Fitting a nanobody to L-rhamnose 1-epimerase

How do you get a protein to hold on to a surface that is greasy, polar and charged all at once? That is the problem posed by our site on L-rhamnose 1-epimerase from Pseudomonadota. It is mostly helical, and it sets aromatic rings and prolines among serines, glutamines and arginines. Burying a ring is usually favorable, but burying a polar group means replacing the hydrogen bonds it makes with water.

Here is the target: MQRMGMVIGIAADKIDEYRRLHAAVWPQVLARIAQSNVRNYTIFLREPENLLFGYWEYHGTDFDADMAAIAADPETQRWWSFCSPCQIPLPSRAPGEHWAMMAPVFHTD

And here is the starting nanobody: QWQLVESGGGLVQAGGSLRLSCTASGFTSTILLMAWYRQTAGNEREWVAFIAINGFSEYAKSVKGRFTISRDNAKNTVYLQMNSLKPEDTAVYYCATEDEDDGPDDFEYYWGQGTPVTVSS

Structure prediction before any mutation:
């Protein structure tokens, strides 16, 4: 199991839309996430810096295949077409990233 | 009536490049999502890439780093720049789109007619 943290900006005028979307995430999107062995997915919002922090726990054995399956799902692609206009990727993200991945620095049970 | 028209397919040598385009017309709503799929004989359509209205895009693992999807929102046109082509990229390439909707449960793509691409070794 891997604990993963990620960060992305959010447009100030899109915060209300983003909250509305995530108050009722589409059931097939949630199912696709679970099918890729992702658990405890939580997104935090920090104002006034307008940052979203994501956290999840990956329980699978082939992360690349599990992420590819999420990206290939048409319902997830449609969901992302609503969510991504709210988001502002960080300039410091690695090549190919949308959310910038963060290094873990501490964990306790 | 809506229409999706693909172009740019053809025969190319391995290692070569092609640029596909697809223009959407006749849609009455904003086109939030445009995508490319491909199909080989006897197989299901395979997702290649998608692009959202703001430029957010993702790629199938088999093409990442070699293909680039882009769009011109003023023209409702999506492009697929295909570089470093391999014989396994041989397929009929389909443009797919859907218009703006507030989240229907029966999401379904609108499909073009397809443009054939052949990559010879």
């Amino acid at each position: 199991m891997q604990r993963m943290g990620m960060v992305i900006g959010i447009a100030a005028d899109k915060i209300d839309e983003y909250r509305r979307l995530h108050a009722a995430v589409w059931p097939q999107v949630l199912a696709r996430i679970a099918q890729s062995n992702v658990r405890n997915y939580t997104i935090f919002l920090r104002e006034p810096e307008n940052l979203l922090f994501g956290y999840w726990e990956y329980h699978g054995t082939d992360f690349d295949a599990d992420m590819a399956a999420i990206a290939a799902d048409p319902e997830t692609q449609r969901w992302w077409s609503f969510c991504s206009p709210c988001q502002i990727p960080l300039p410091s993200r690695a090549p190919g990233e949308h959310w910038a991945m963060m290094a873990p620095v501490f964990h306790t049970d | 009536q809506w229409q999706l028209v693909e172009s740019g397919g053809g025969l190319v040598q391995a290692g070569g490049s092609l640029r596909l385009s697809c223009t959407a017309s006749g849609f009455t709503s904003t086109i939030l999502l445009m995508a490319w799929y491909r199909q080989t004989a006897g197989n299901e359509r395979e997702w290649v890439a998608f692009i959202a209205i703001n430029g957010f895009s993702e790629y199938a693992k088999s093409v990442k780093g070699r293909f680039t999807i882009s769009r011109d929102n003023a023209k409702n046109t999506v492009y697929l720049q295909m570089n470093s082509l391999k014989p396994e990229d041989t397929a009929v390439y389909y443009c797919a789109t859907e218009d703006e909707d507030d989240g229907p449960d029966d999401f379904e793509y609108y499909w073009g007619q397809g443009t054939p691409v052949t990559v010879s070794s």

Numbering runs sequentially along each chain and follows no antibody convention. All structures and outcomes here are computed estimates, and it would take experiments to confirm them.

At the start, the nanobody's CDR2 lays F50 against the target's Q77 and W80, and F56 against its W80, S84 and H98. Framework residue W47 covers the target's A71, A72 and Q77, while in CDR3, E98 forms a salt bridge with the target's R78. Every edit is to the nanobody, and each candidate is built on the best design so far and compared with it.

We begin in CDR3, with D to L at position 101 and P to L at position 104. The candidate ranks worse. Both original residues only graze the target, near its R78, and the edited nanobody cannot be placed reliably, so contacts do not explain the result.

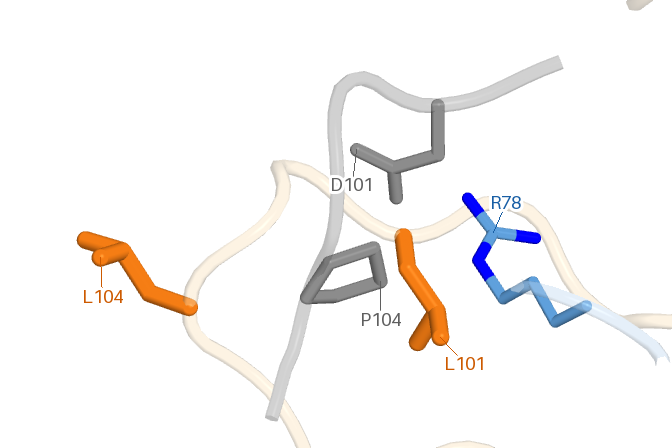
D to L at 101 and P to L at 104 near the target's R78, with old side chains gray, new ones orange and target residues blue. Here and below, any dashes link polar atoms that lie close in one sampled model; the text follows the consensus of the predictions, so the two can differ.

Next, F to S at position 50 joins D to L at position 101, and this also ranks worse. No dependable structure emerges. Serine is probably too small to cover the target's Q77 and W80 as the ring does, though the leucine may share the blame.

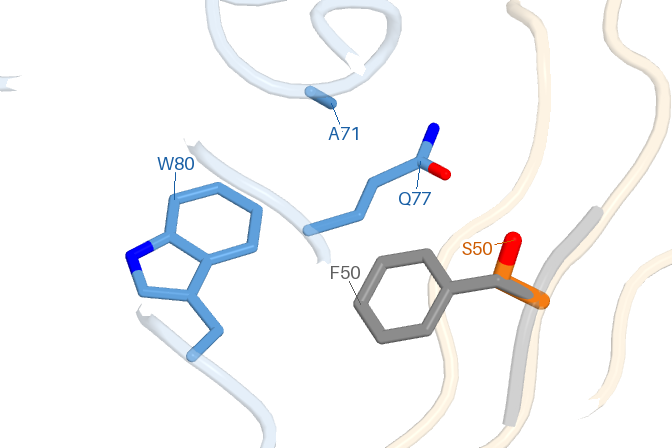
F to S at 50, overlaid on the earlier pose, with the target's A71, Q77 and W80.

With Y to L at position 109, the ranking stays about the same. The CDR3 tyrosine hydrogen bonds to the target's Q77, whereas leucine makes no lasting contact. That bond appears dispensable, but with nothing gained, the tyrosine stays.

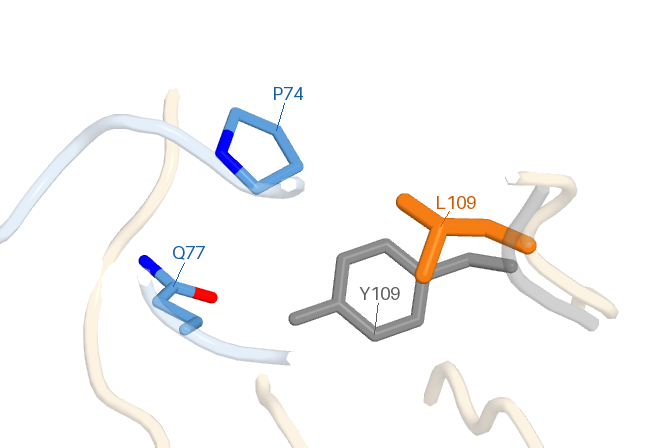
Y to L at 109, beside the target's P74 and Q77.

In CDR2, A to N at position 52 with I to L at position 53 ranks worse. The alanine rests on the target's S81, and the isoleucine only brushes its P85. The new arrangement is uncertain, so we cannot say which edit is responsible.

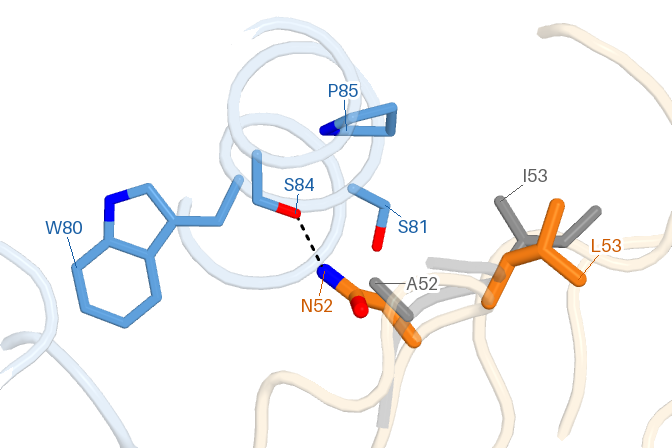
A to N at 52 and I to L at 53, with the target's W80, S81, S84 and P85.

Now take N to S at position 54, which ranks better. This CDR2 asparagine lies against the target's S84 and P85 and hydrogen bonds to S84, including its backbone. Serine gives up the backbone bond but keeps the packing and a bond to S84. Perhaps the shorter side chain fits more comfortably against the helix. We carry S54 forward.

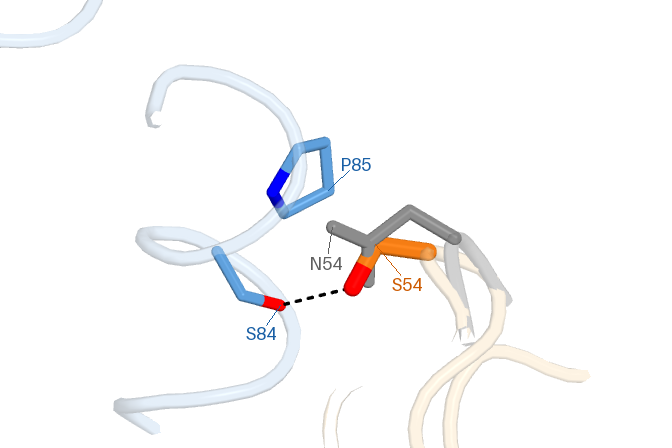
N to S at 54, against the target's S84 and P85.

Combining L to S at position 32 with Y to N at position 109 ranks far worse. Beforehand, the CDR1 leucine touches the target's F82, and the tyrosine meets its P74 and Q77. Afterwards there is no trustworthy placement. Lost hydrophobic surface is a plausible cause at either position.

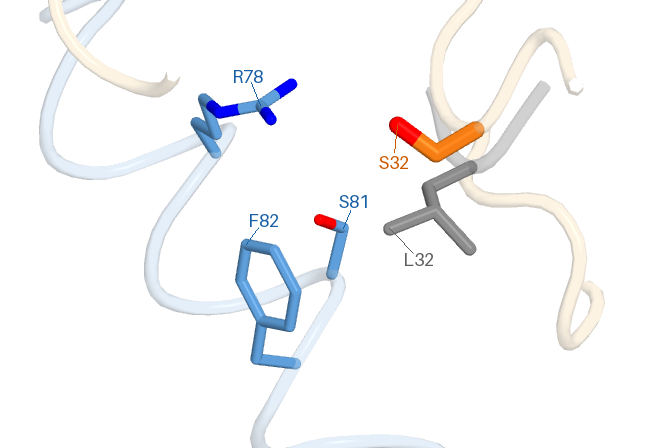
L to S at 32, with the target's R78, S81 and F82.

What about S to F at position 54? It ranks far worse, and the complex cannot be modelled with confidence. Phenylalanine has no hydroxyl to offer the target's S84, and its ring may be too bulky beside P85.

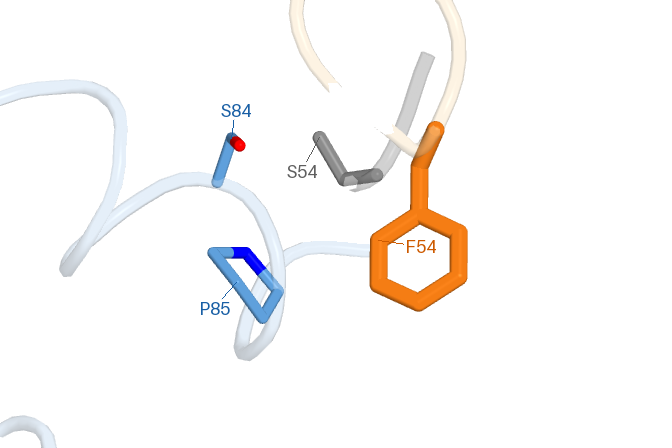
S to F at 54, beside the target's S84 and P85.

S to G at position 54 ranks worse. Glycine loses steady contact with the target's S84 and P85, although the nanobody's L33 picks up the target's R78. Smallness alone seems insufficient, which suggests that serine's hydroxyl does useful work.

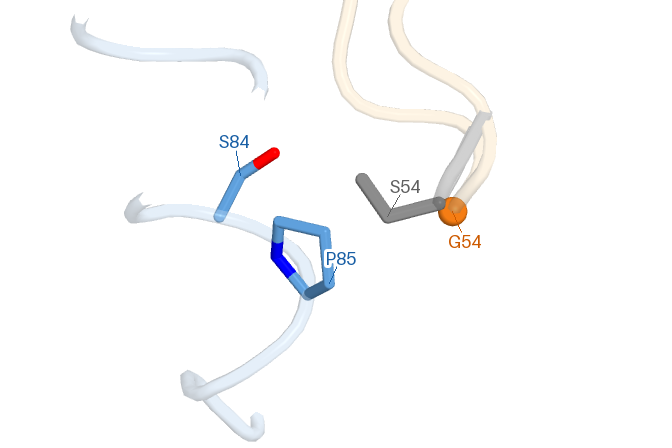
S to G at 54, beside the target's S84 and P85.

A candidate with F to E at both positions 56 and 107 ranks far worse. The first ring covers the target's W80, S84 and H98, and the second its P74 and R78. We have no reliable view of the glutamates, but charges are costly to strip of water and are probably poor substitutes for that packing.

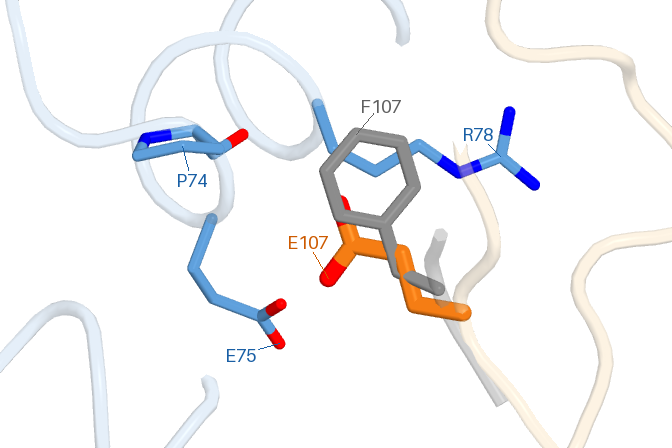
F to E at 107, overlaid on the earlier pose, with the target's P74, E75 and R78.

F to G at position 50, together with G to D at position 103, also ranks far worse and leaves the placement unresolved. The original G103 hardly reaches the target's R78, whereas F50 sits on its Q77 and W80. Both candidates lacking this ring fall back, which implicates it, although neither removes it alone.

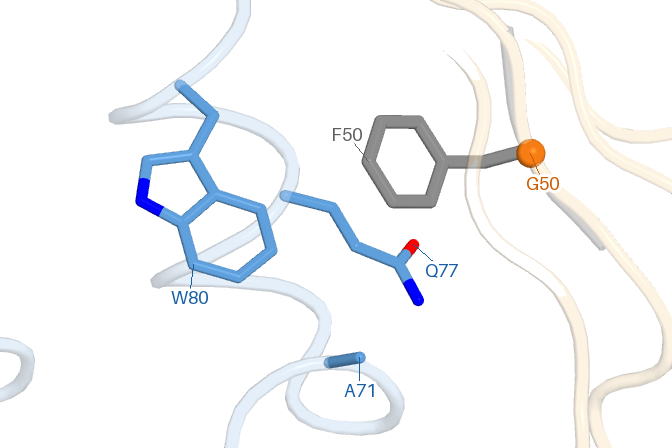
F to G at 50, overlaid on the earlier pose, with the target's A71, Q77 and W80.

Now consider D to E at position 101 with D to Y at position 102. The pair ranks better. The aspartates only skim the target, around its R78 and F82. E101 makes a backbone hydrogen bond to R78, and Y102 settles among the target's L21, W26, W79 and F82, hydrogen bonding to W26. A ring with a polar tip suits such a patch and is the likelier contributor, but the edits are not separated. Both go forward.

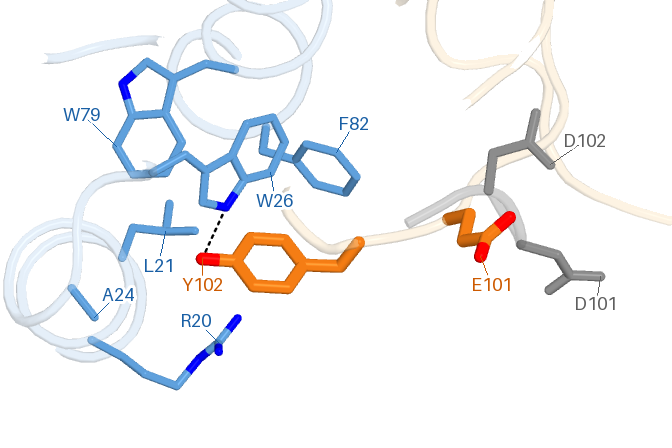
D to E at 101 and D to Y at 102, the old binder overlaid on the new pose, with the target's R20, L21, A24, W26, W79 and F82.

Y to H at position 102 plus Y to N at position 109 ranks far worse, with no credible structure to inspect. Histidine, smaller and more polar, may fill the hydrophobic patch poorly. Yet the other edit removes the tyrosine that bonds to the target's Q77, and it appeared in an earlier steep drop, so either could matter.

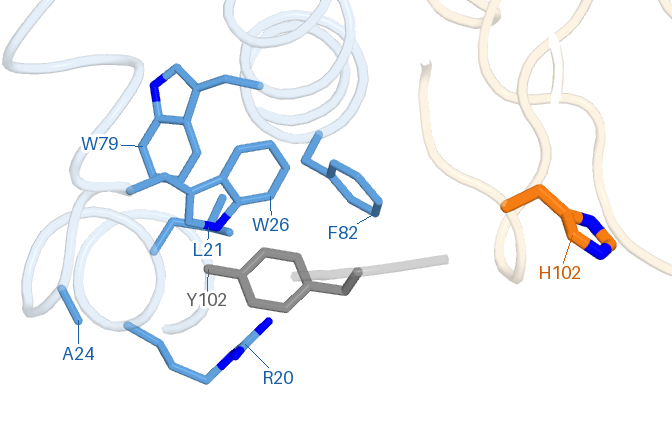
Y to H at 102, overlaid on the earlier pose, with the target's R20, L21, A24, W26, W79 and F82.

Pair A to N at position 52 with F to N at position 107, and the ranking is essentially unchanged. N52 keeps alanine's contact with the target's S81 and adds hydrogen bonds to S81 and S84, while N107 loses the ring's packing on the target's P74 and R78. Elsewhere, the nanobody's K61 gains a salt bridge to the target's D62, its Y109 reaches P74, and its W47 leaves Q77. Gains and losses may cancel, and neither edit is kept.

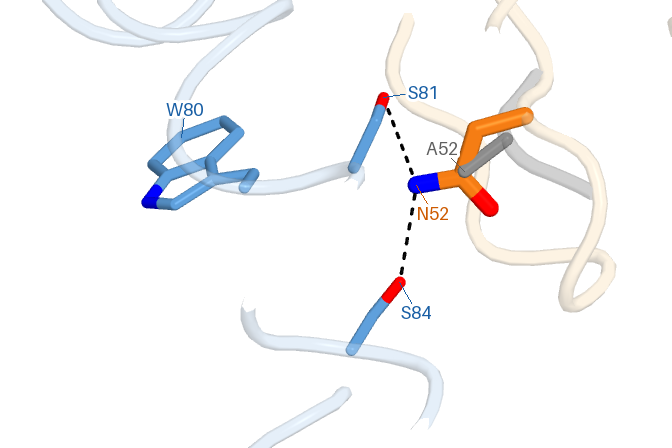
A to N at 52, with the target's W80, S81 and S84.

E to Q at position 58 with E to D at position 98 ranks better. Position 58 still touches the target's A71, and position 98 keeps its salt bridge to R78. The nanobody's L33 and Y109 gain packing on R78 and P74, respectively. A shorter acid might draw the surfaces together, or a neutral amide might sit more easily by A71. Both edits enter the best design so far.

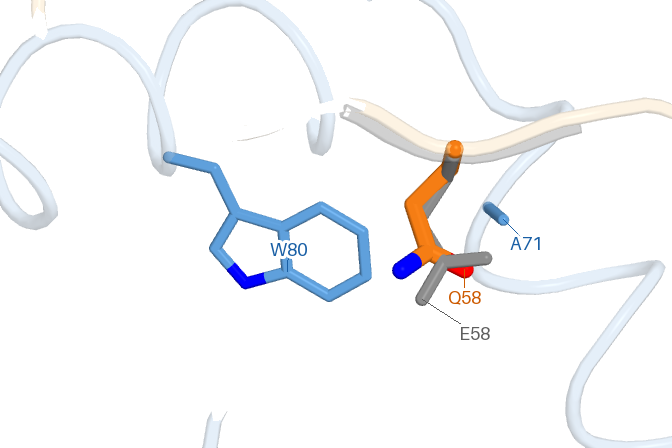
E to Q at 58, near the target's A71 and W80.

On its own, F to K at position 107 ranks worse. The ring's contacts with the target's P74 and R78 disappear, and lysine finds no stable partner, possibly because the arginine repels it. New contacts from the nanobody's L32 and Q58 to the target's S81 and W80 apparently do not compensate.

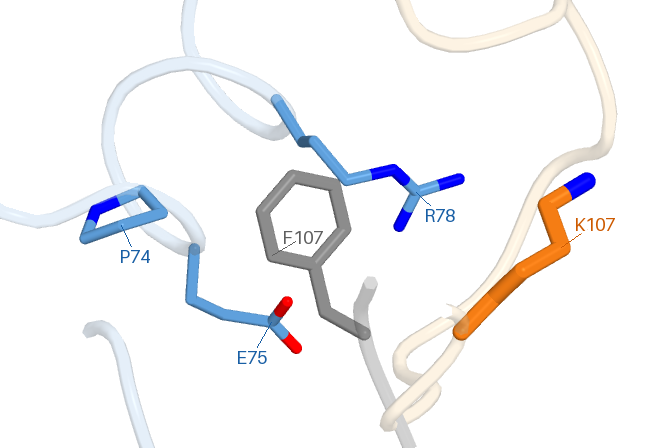
F to K at 107, with the target's P74, E75 and R78.

With S to L at position 54 and E to L at position 100, the candidate ranks far worse. L54 touches the target's P85 but loses S84, while position 100 remains at the fringe of the target's F82. The nanobody's A52 and Y109 also lose packing, though its Q58 gains some. The other variants at 54 make that edit the main suspect.

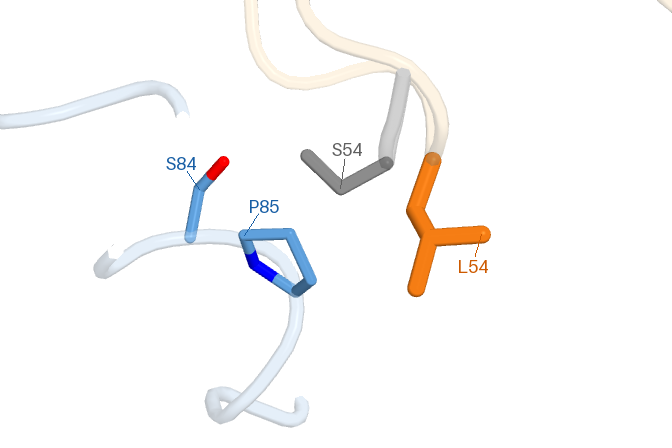
S to L at 54, beside the target's S84 and P85.

F to Y at position 50 with Q to I at position 58 ranks far worse. Tyrosine adds hydrogen bonds to the target's backbone at Q77 and S81 but loses W80, which isoleucine now touches along with A71. The nanobody's A52 also comes off S81. The extra hydroxyl may disturb the fit, although the contacts do not clearly explain so large a drop.

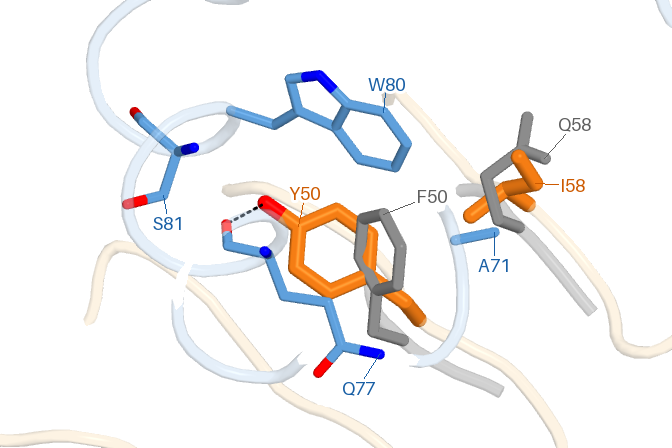
F to Y at 50 and Q to I at 58, with the target's A71, Q77, W80 and S81.

The best design overall therefore carries N to S at 54, E to Q at 58, E to D at 98, D to E at 101 and D to Y at 102. It ranks far better than the start, and its interface is predicted with confidence. In this model, the backbone hydrogen bond to the target's R78 comes from the nanobody's G103, and the neighboring P104 rests on the target's W26.

Its sequence is: QWQLVESGGGLVQAGGSLRLSCTASGFTSTILLMAWYRQTAGNEREWVAFIAISGFSQYAKSVKGRFTISRDNAKNTVYLQMNSLKPEDTAVYYCATDDEEYGPDDFEYYWGQGTPVTVSS

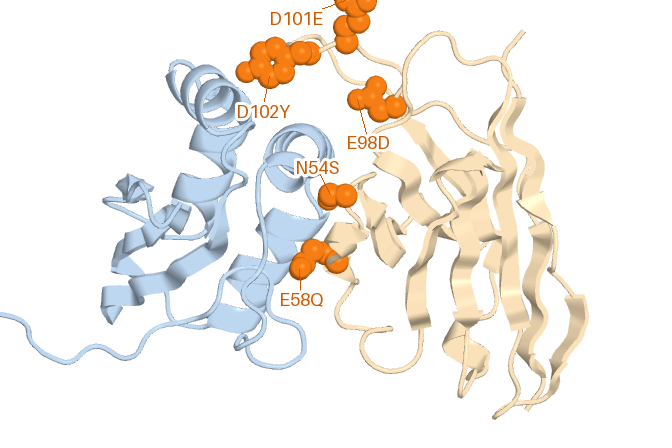
The whole final complex, with the target pale blue, the nanobody pale orange and side chains that differ from the start as orange spheres.

So what does this target want? The predictions favor a binder with aromatic rings over the nonpolar surfaces: phenylalanines at 50 and 56 around the target's W80, tyrosine at 102 among its L21, W26, W79 and F82, and phenylalanine at 107 on its P74 and R78, supported by the nanobody's L32, L33 and W47. They also favor a small hydrogen-bonding serine at 54 and, as a pair, glutamine at 58 and an aspartate at 98 facing R78. Much of this evidence comes from combined edits, with position 54 the most directly tested.

The predictions argue against bulky hydrophobic residues or glycine at 54, charge at 107, and combinations that strip the rings from 50 or 56. Nor do they reliably reward extra hydrogen bonds when those come at the expense of existing packing.